Client: The target is an NlpC/P60 domain-containing protein from Bacteroidia.

Target sequence: MKSLQRILWVLFTAFTLLFFSCSKKQIPVSSGQYTPAAANAEMQHFMNGGVERNLDTGRKKPKQIIRTAGKYIGTPHCMGGTTKKCMDCSGLTYVSFAKHKITIPRNSQEQARYGQIIFNPGDLKKGDLVFFTKSYSTSDYITHVGIYLGNGKFIHASTSNGVIETPLNNPWWGQRFVFGTRVF

Starting minibinder: MTERERRREELRAEMMEFHHKLRLYMTPADIAEFARLYKSGTPEEIERLLARLREKYRPYAEQ

The predicted pose of the binder on its target:
Amino acid sequence: MKSLQRILWVLFTAFTLLFFSCSKKQIPVSSGQYTPAAANAEMQHFMNGGVERNLDTGRKKPKQIIRTAGKYIGTPHCMGGTTKKCMDCSGLTYVSFAKHKITIPRNSQEQARYGQIIFNPGDLKKGDLVFFTKSYSTSDYITHVGIYLGNGKFIHASTSNGVIETPLNNPWWGQRFVFGTRVF
Amino acid sequence: MTERERRREELRAEMMEFHHKLRLYMTPADIAEFARLYKSGTPEEIERLLARLREKYRPYAEQ
Repeated sequence: MKSLQRILWVLFTAFTLLFFSCSKKQIPVSSGQYTPAAANAEMQHFMNGGVERNLDTGRKKPKQIIRTAGKYIGTPHCMGGTTKKCMDCSGLTYVSFAKHKITIPRNSQEQARYGQIIFNPGDLKKGDLVFFTKSYSTSDYITHVGIYLGNGKFIHASTSNGVIETPLNNPWWGQRFVFGTRVF
Repeated sequence: MTERERRREELRAEMMEFHHKLRLYMTPADIAEFARLYKSGTPEEIERLLARLREKYRPYAEQ
């Protein structure tokens, strides 16, 4: 049987109910006709890879990572970069941890698998990683990362401004924030 | 892994799915309880939370 999910069904931003669809084999009848957000294959793929993995930070403290990241303020953005010449969002976090002998994955989606997930922005603490979705077009769920500085701000390598500090309640970034992770 | 631990992980995956779809509509109080139970909730506590939230936010799930 072909369980065809039409791309238009996923693109319906109104989250149109996926209905009886089921040529027989299936009727998704839940209490109250709630239909899961099956349109988000990117999020489901992310979750299938696992989350809340342990990261050995040894005796390092958040302030050491933050201080290192701060040395990159003003660095221009470039894809794949990890130096003061240029860097991308996950490159900033990657190099900031690597300077302290802590290895994290190179891309932001794999970085998001590490640490205790913090859903509530009010629970963020200095050194938490902060993760965002939909900051550019891709099949990945997690598209951007930064380091929380406290006081509602994070440091990140933005595409348009390079390495800067940004308020988490900035309307554009706030709408894209999905969770933070605590690795310390 | 025990069956209870496996059920808890399944429920936490459902929580992530719910959060992704509805996070922009959730009240601060619901986010706080959601976050607490994600961290330390039993399967039964998470099941009750999800049942309540799915009903409360049903209108937004259909948008």

Consultant: Every structure and outcome here is a prediction, with no binding measurements behind it.

Client: Trial 1 makes Tyr38His and Arg58Lys in the binder. What happens?

Consultant: Predicted affinity decreases sharply, and no reliable binding pose emerges. Tyr38, in the second helix, rests on the target's Ile117 and Phe119, while Arg58, in the third, makes no lasting contact. Smaller, more polar histidine may cover that hydrophobic patch poorly, though the two mutations cannot be separated.

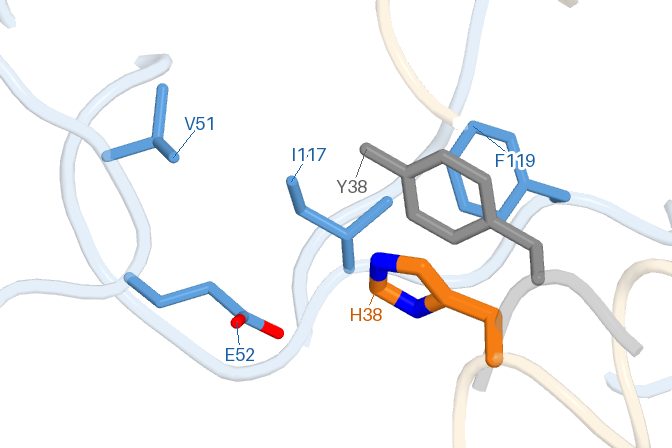
Tyr38His beside target Val51, Glu52, Ile117 and Phe119, with the old side chain gray, the new one orange and target residues blue. Throughout, dashed lines are the polar contacts of just the one model drawn; some don't hold up in repeat predictions, and the text doesn't count them.

Client: What about Leu24Val, Arg58Phe and Glu62Arg?

Consultant: This variant scores far below the parent sequence, with no dependable pose. Of the original residues, only Leu24, in the first helix, has a steady contact, with target Gln175. Valine might fall short of it, but any of these mutations could contribute.

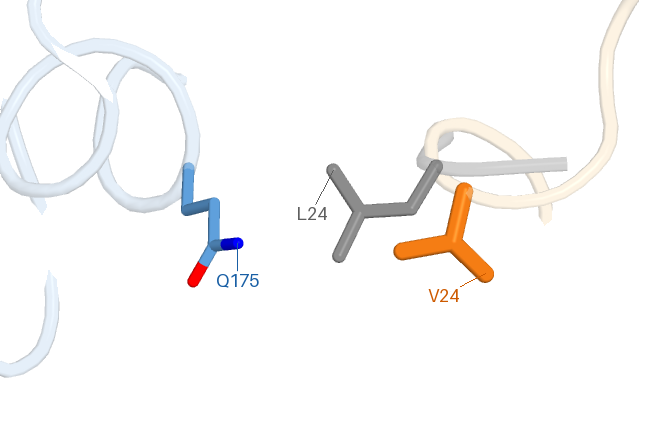
Leu24Val near target Gln175, with the variant laid onto the parent's pose.

Client: And Arg58Ile alone?

Consultant: The modelled interaction gets weaker. Neither side chain holds on to the target, although the pose shifts and binder Arg23 picks up packing against target Arg176. The contacts do not explain the decline.

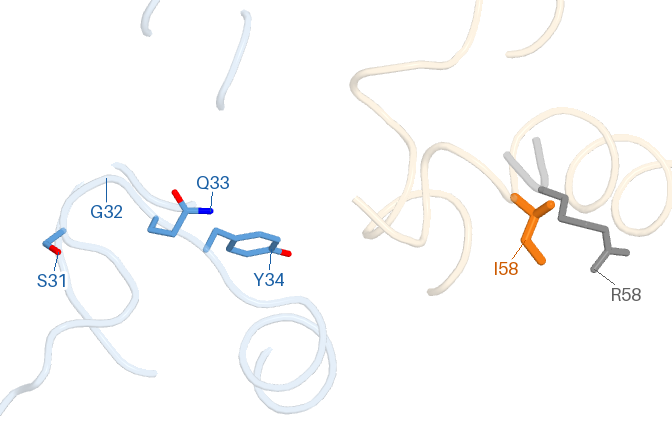
Arg58Ile with target Ser31, Gly32, Gln33 and Tyr34.

Client: Trial 4 is Phe34Tyr. How does it fare?

Consultant: Predicted affinity decreases steeply, and the binder cannot be placed with confidence. Phe34, in the second helix, lies against target Phe119. Tyrosine adds only a hydroxyl, so I infer that extra length or polarity is poorly tolerated at this nonpolar contact.

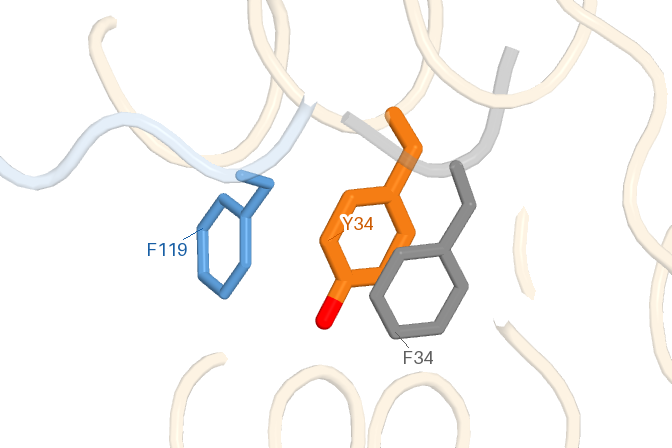
Phe34Tyr next to target Phe119.

Client: What does Tyr38Thr do?

Consultant: It scores far below the parent sequence and yields no trustworthy pose. Short, branched threonine probably cannot span target Ile117 and Phe119 as the tyrosine ring does. With no accompanying mutation, the loss belongs to position 38.

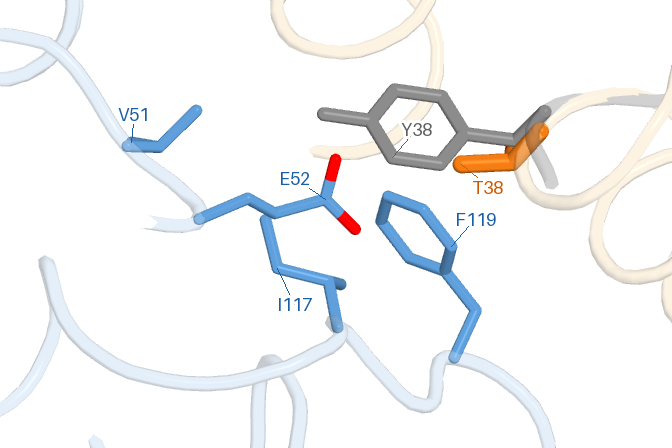
Tyr38Thr laid onto the parent's pose, near target Val51, Glu52, Ile117 and Phe119.

Client: Suppose we combine Arg58Ser and Glu62Tyr?

Consultant: Predicted affinity decreases. The pose moves, but neither position, in the third helix or the tail beyond it, engages the target steadily before or after. Any effect is presumably indirect.

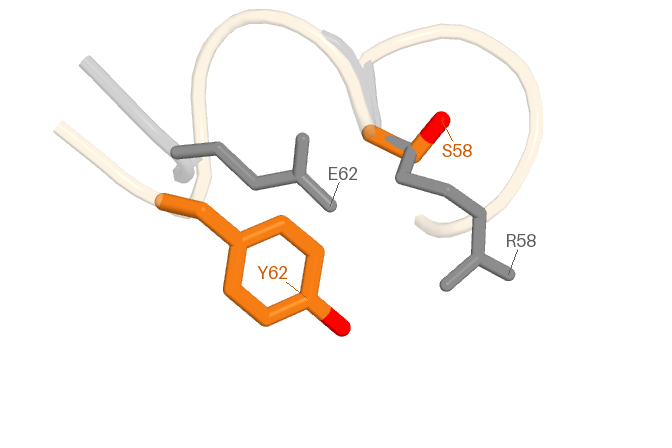
Glu62Tyr and Arg58Ser, with the old binder laid onto the new pose and no target residue close enough to draw.

Client: Trial 7 is Met16Thr. What is the result?

Consultant: The modelled interaction gets much weaker, leaving no reliable pose. Met16 reaches from the first helix into a hydrophobic pocket formed by target Met43, Met47, Phe119 and Phe179. Threonine is shorter and more polar, and likely leaves that pocket underfilled.

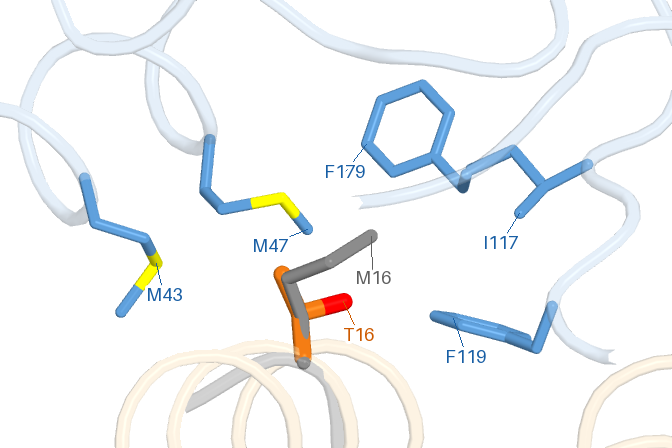
Met16Thr laid onto the parent's pose, among target Met43, Met47, Ile117, Phe119 and Phe179.

Client: How about Ala13Ile with Met16Phe?

Consultant: Predicted affinity increases, and this becomes the parent sequence. In a shifted pose, Phe16 keeps methionine's partners and also reaches target Phe46, Ile117 and Tyr141. Ile13 only grazes target Met47, as alanine does. Fuller packing by the aromatic ring is a plausible explanation, although this trial does not isolate it.

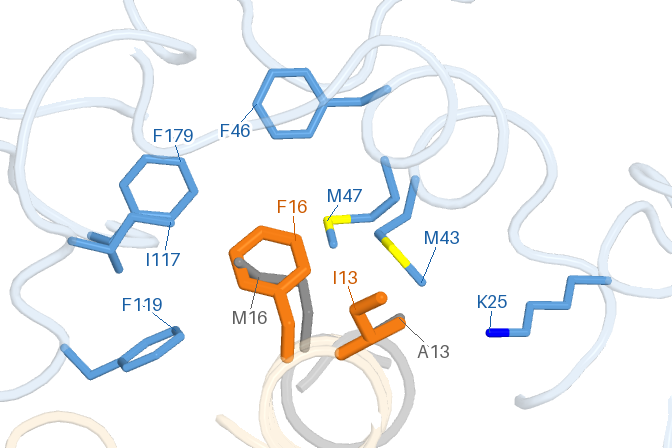
Met16Phe and Ala13Ile, with target residues including Met43, Phe46, Met47, Ile117, Phe119 and Phe179.

Client: What comes of Arg23Tyr, Ala35Lys and Lys39Arg together?

Consultant: They score far below the new parent sequence, without a credible pose. Arg23, in the first helix, hydrogen bonds to the target backbone at Gln175 and Phe177 and leans on Val178. In the second helix, Ala35 sits against target Asn120 and Lys39 brushes target Gln116. Tyrosine is unlikely to reproduce arginine's bonds, and lysine could crowd Asn120, but the cause remains unresolved.

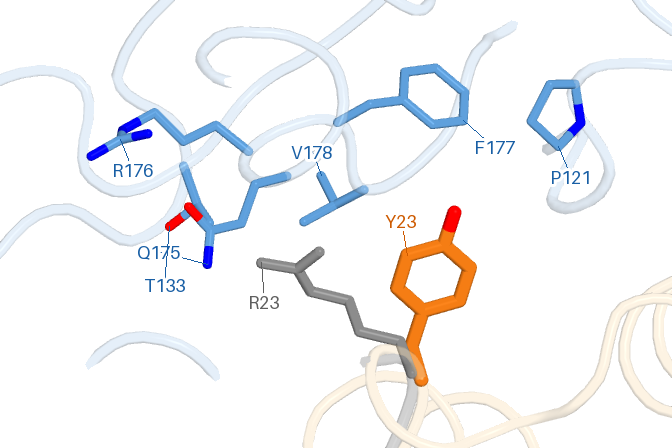
Arg23Tyr laid onto the parent's pose, with target residues including Gln175, Arg176, Phe177 and Val178.

Client: Trial 10 pairs Glu17Met with Phe34Gln. How does it compare?

Consultant: There is a large decrease in predicted affinity. Met17 preserves glutamate's packing on target Met43, but Gln34 loses hold of target Phe119. As the pose shifts, binder His19 gains a hydrogen bond to the backbone of target Val178, while binder His20 comes off target Asn40. Polar glutamine may be a poor partner for Phe119, though Met17 could also matter.

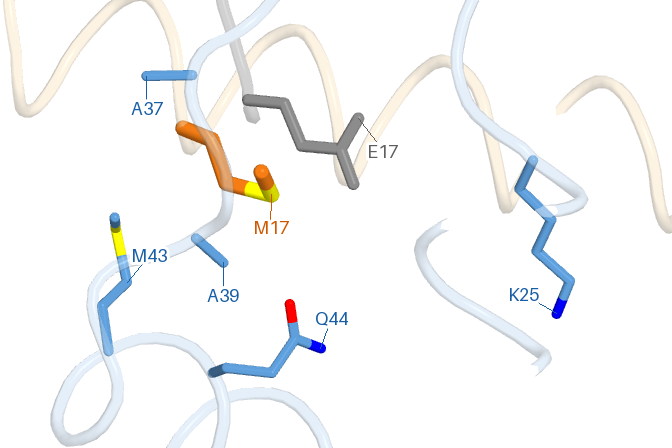
Glu17Met near target Ala37, Ala39, Met43 and Gln44.

Client: And Glu17Asp with Tyr38Asn?

Consultant: The modelled interaction gets far weaker, and the pose becomes uncertain. In this parent, Glu17 packs on target Met43, while Tyr38 covers target Ile117 and Phe119 and both touches and hydrogen bonds to Glu52. Each replacement is shorter. The result fits a need for a large ring at 38, without ruling out a cost from Asp17.

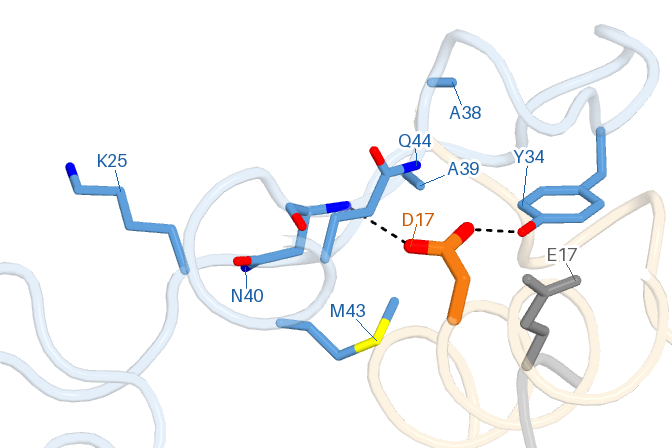
Glu17Asp with target residues including Ala39, Asn40, Met43 and Gln44.

Client: What happens with Phe34Tyr plus Ala61Ser?

Consultant: The pair scores far below the parent sequence. The binder's Tyr34 still meets target Phe119, but the pose changes and binder His20 loses target Asn40. In the tail, Ser61 gives up alanine's faint contact with the target's own Tyr34. The outcome echoes Phe34Tyr alone, suggesting that merely touching Phe119 is not enough.

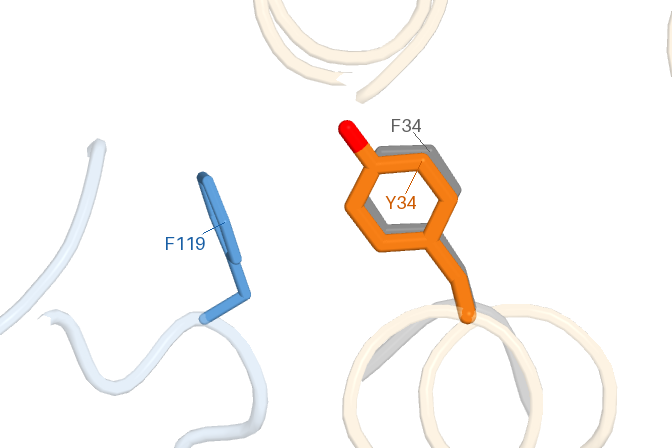
Phe34Tyr beside target Phe119.

Client: Trial 13 brings Lys21Leu and Leu24Ser. What follows?

Consultant: Predicted affinity decreases. Lys21, in the first helix, has no stable partner, and in the altered pose leucine only skims target Tyr34 and Asn40. Ser24 loses leucine's packing on target Gln175, which may outweigh such light contacts.

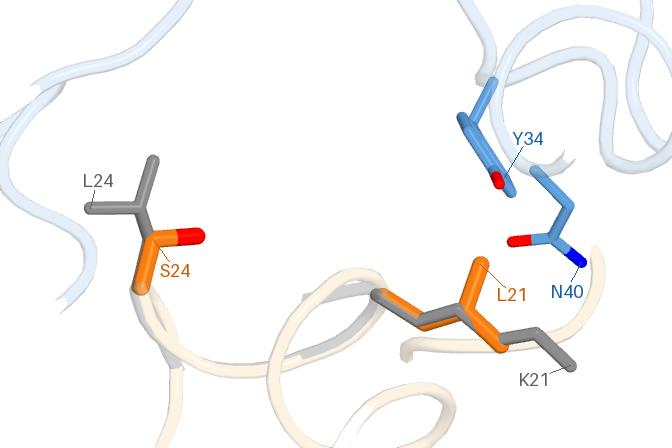
Lys21Leu and Leu24Ser with target Tyr34 and Asn40, the old binder laid onto the new pose.

Client: How do His19Ile and Phe34His do?

Consultant: They score below the parent sequence. Both positions still touch target Phe119, but Ile19 lacks histidine's contact with target Val178. With the pose displaced, binder Arg23 trades packing on Val178 for target Phe177, and binder His20 leaves target Asn40. Looser coverage of Val178 or added polarity at 34 could be responsible.

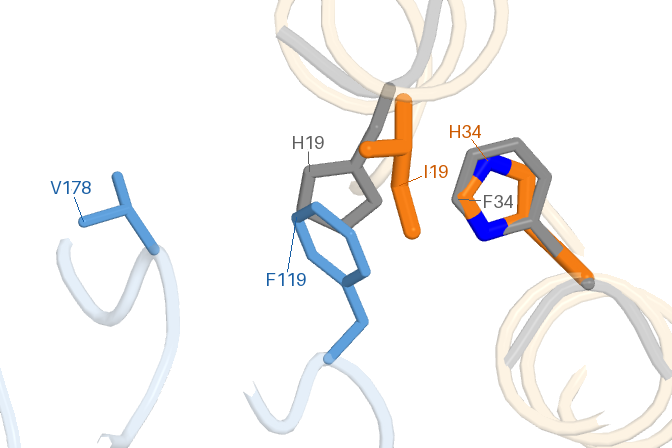
His19Ile and Phe34His with target Phe119 and Val178.

Client: What about Ala35Ser by itself?

Consultant: The modelled interaction gets stronger, so the mutation joins the parent sequence. Alanine simply rests on target Asn120, whereas serine packs against both Phe119 and Asn120 and hydrogen bonds to their backbone. Binder Lys39 also settles onto target Gln116. A small hydroxyl-bearing side chain seems to suit this loop, reaching its backbone with little added bulk.

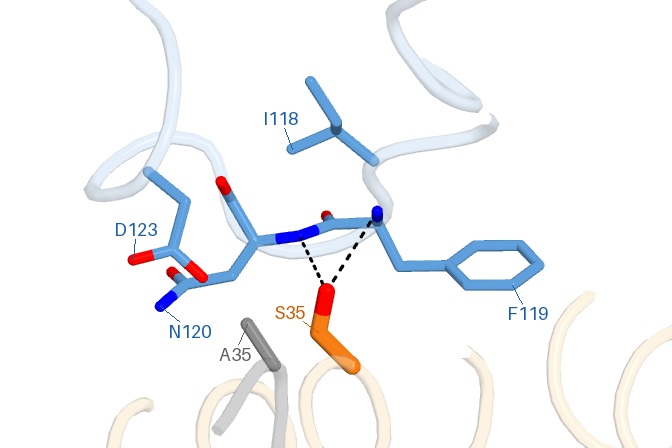
Ala35Ser with target Ile118, Phe119, Asn120 and Asp123.

Client: Trial 16 combines Ile13Ala, Lys21Glu and Phe34Leu. Where does it land?

Consultant: It scores above the parent sequence and replaces it. Glu21 packs against target Asn40 and hydrogen bonds to it, where lysine has no steady contact. Leu34 retains target Phe119, and Ala13 drops a marginal contact with target Met47. In the adjusted pose, binder His20 also bonds to Asn40, Phe16 presses on target Tyr141, and binder Ile31 reaches Phe119. Glutamate can accept a hydrogen bond from asparagine's amide, and leucine keeps position 34 nonpolar, but no single mutation can take the credit.

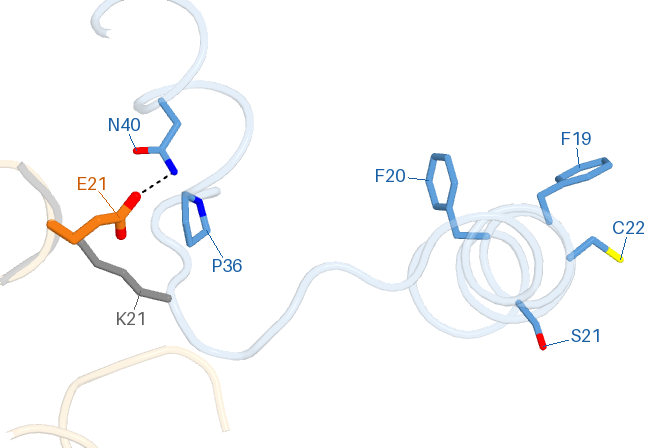
Lys21Glu with target residues including Pro36 and Asn40.

Client: And Ile31Pro?

Consultant: Predicted affinity decreases greatly. Proline keeps isoleucine's contacts with target Phe119 and Asn120, and binder Ala32 and Tyr38 gain packing on target Asn120 and Glu52, respectively. However, Leu34 comes away from Phe119, and His20 loses its hydrogen bonds to target Asn40 and the backbone of Ala39. Proline's rigid backbone may disturb the second helix, with effects spreading across the interface.

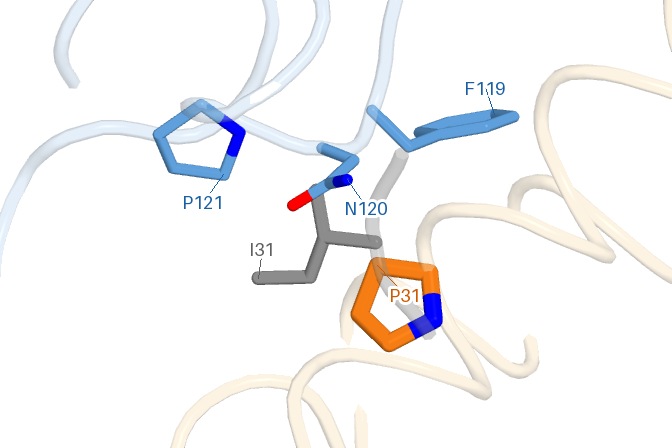
Ile31Pro with target Phe119, Asn120 and Pro121.

Client: Which design is best overall?

Consultant: The one from trial 16, which scores far above the start and has a confidently predicted interface. It carries Met16Phe, Lys21Glu, Phe34Leu and Ala35Ser, with position 13 back to alanine.

Its sequence is: MTERERRREELRAEMFEFHHELRLYMTPADIAELSRLYKSGTPEEIERLLARLREKYRPYAEQ

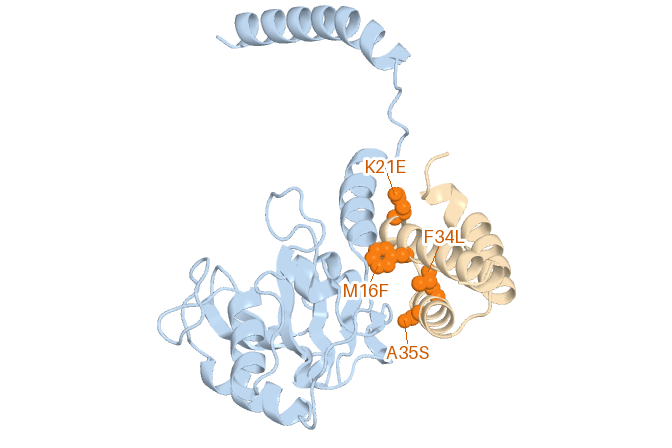
The whole final complex, with the target pale blue, the binder pale orange and side chains that differ from the start as orange spheres.

Client: So what does this target want from a binder?

Consultant: The predictions favor a hydrophobic core built from the binder's first two helices. Position 16 suits a large nonpolar side chain, with phenylalanine filling the pocket around target Met43, Phe46, Met47 and Phe179. Target Phe119 is the hub, surrounded by binder Phe16, His19, Ile31, Leu34, Ser35 and Tyr38. Position 34 does best with leucine or phenylalanine, and 38 with tyrosine.

Around that core, they favor well-placed polar groups: Ser35 at the backbone of target Phe119 and Asn120, His20 and Glu21 at target Asn40, and Arg23 at the backbone of target Gln175 and Phe177. Binder Arg12 keeps a salt bridge to target Glu52, though no trial tests it, and Leu24 packs on Gln175.

They disfavor small polar residues at 16 or 38, polar groups at 34 and proline at 31. Even Arg58, which has no steady target contact, seems best left alone, since every variant replacing it scores below its parent.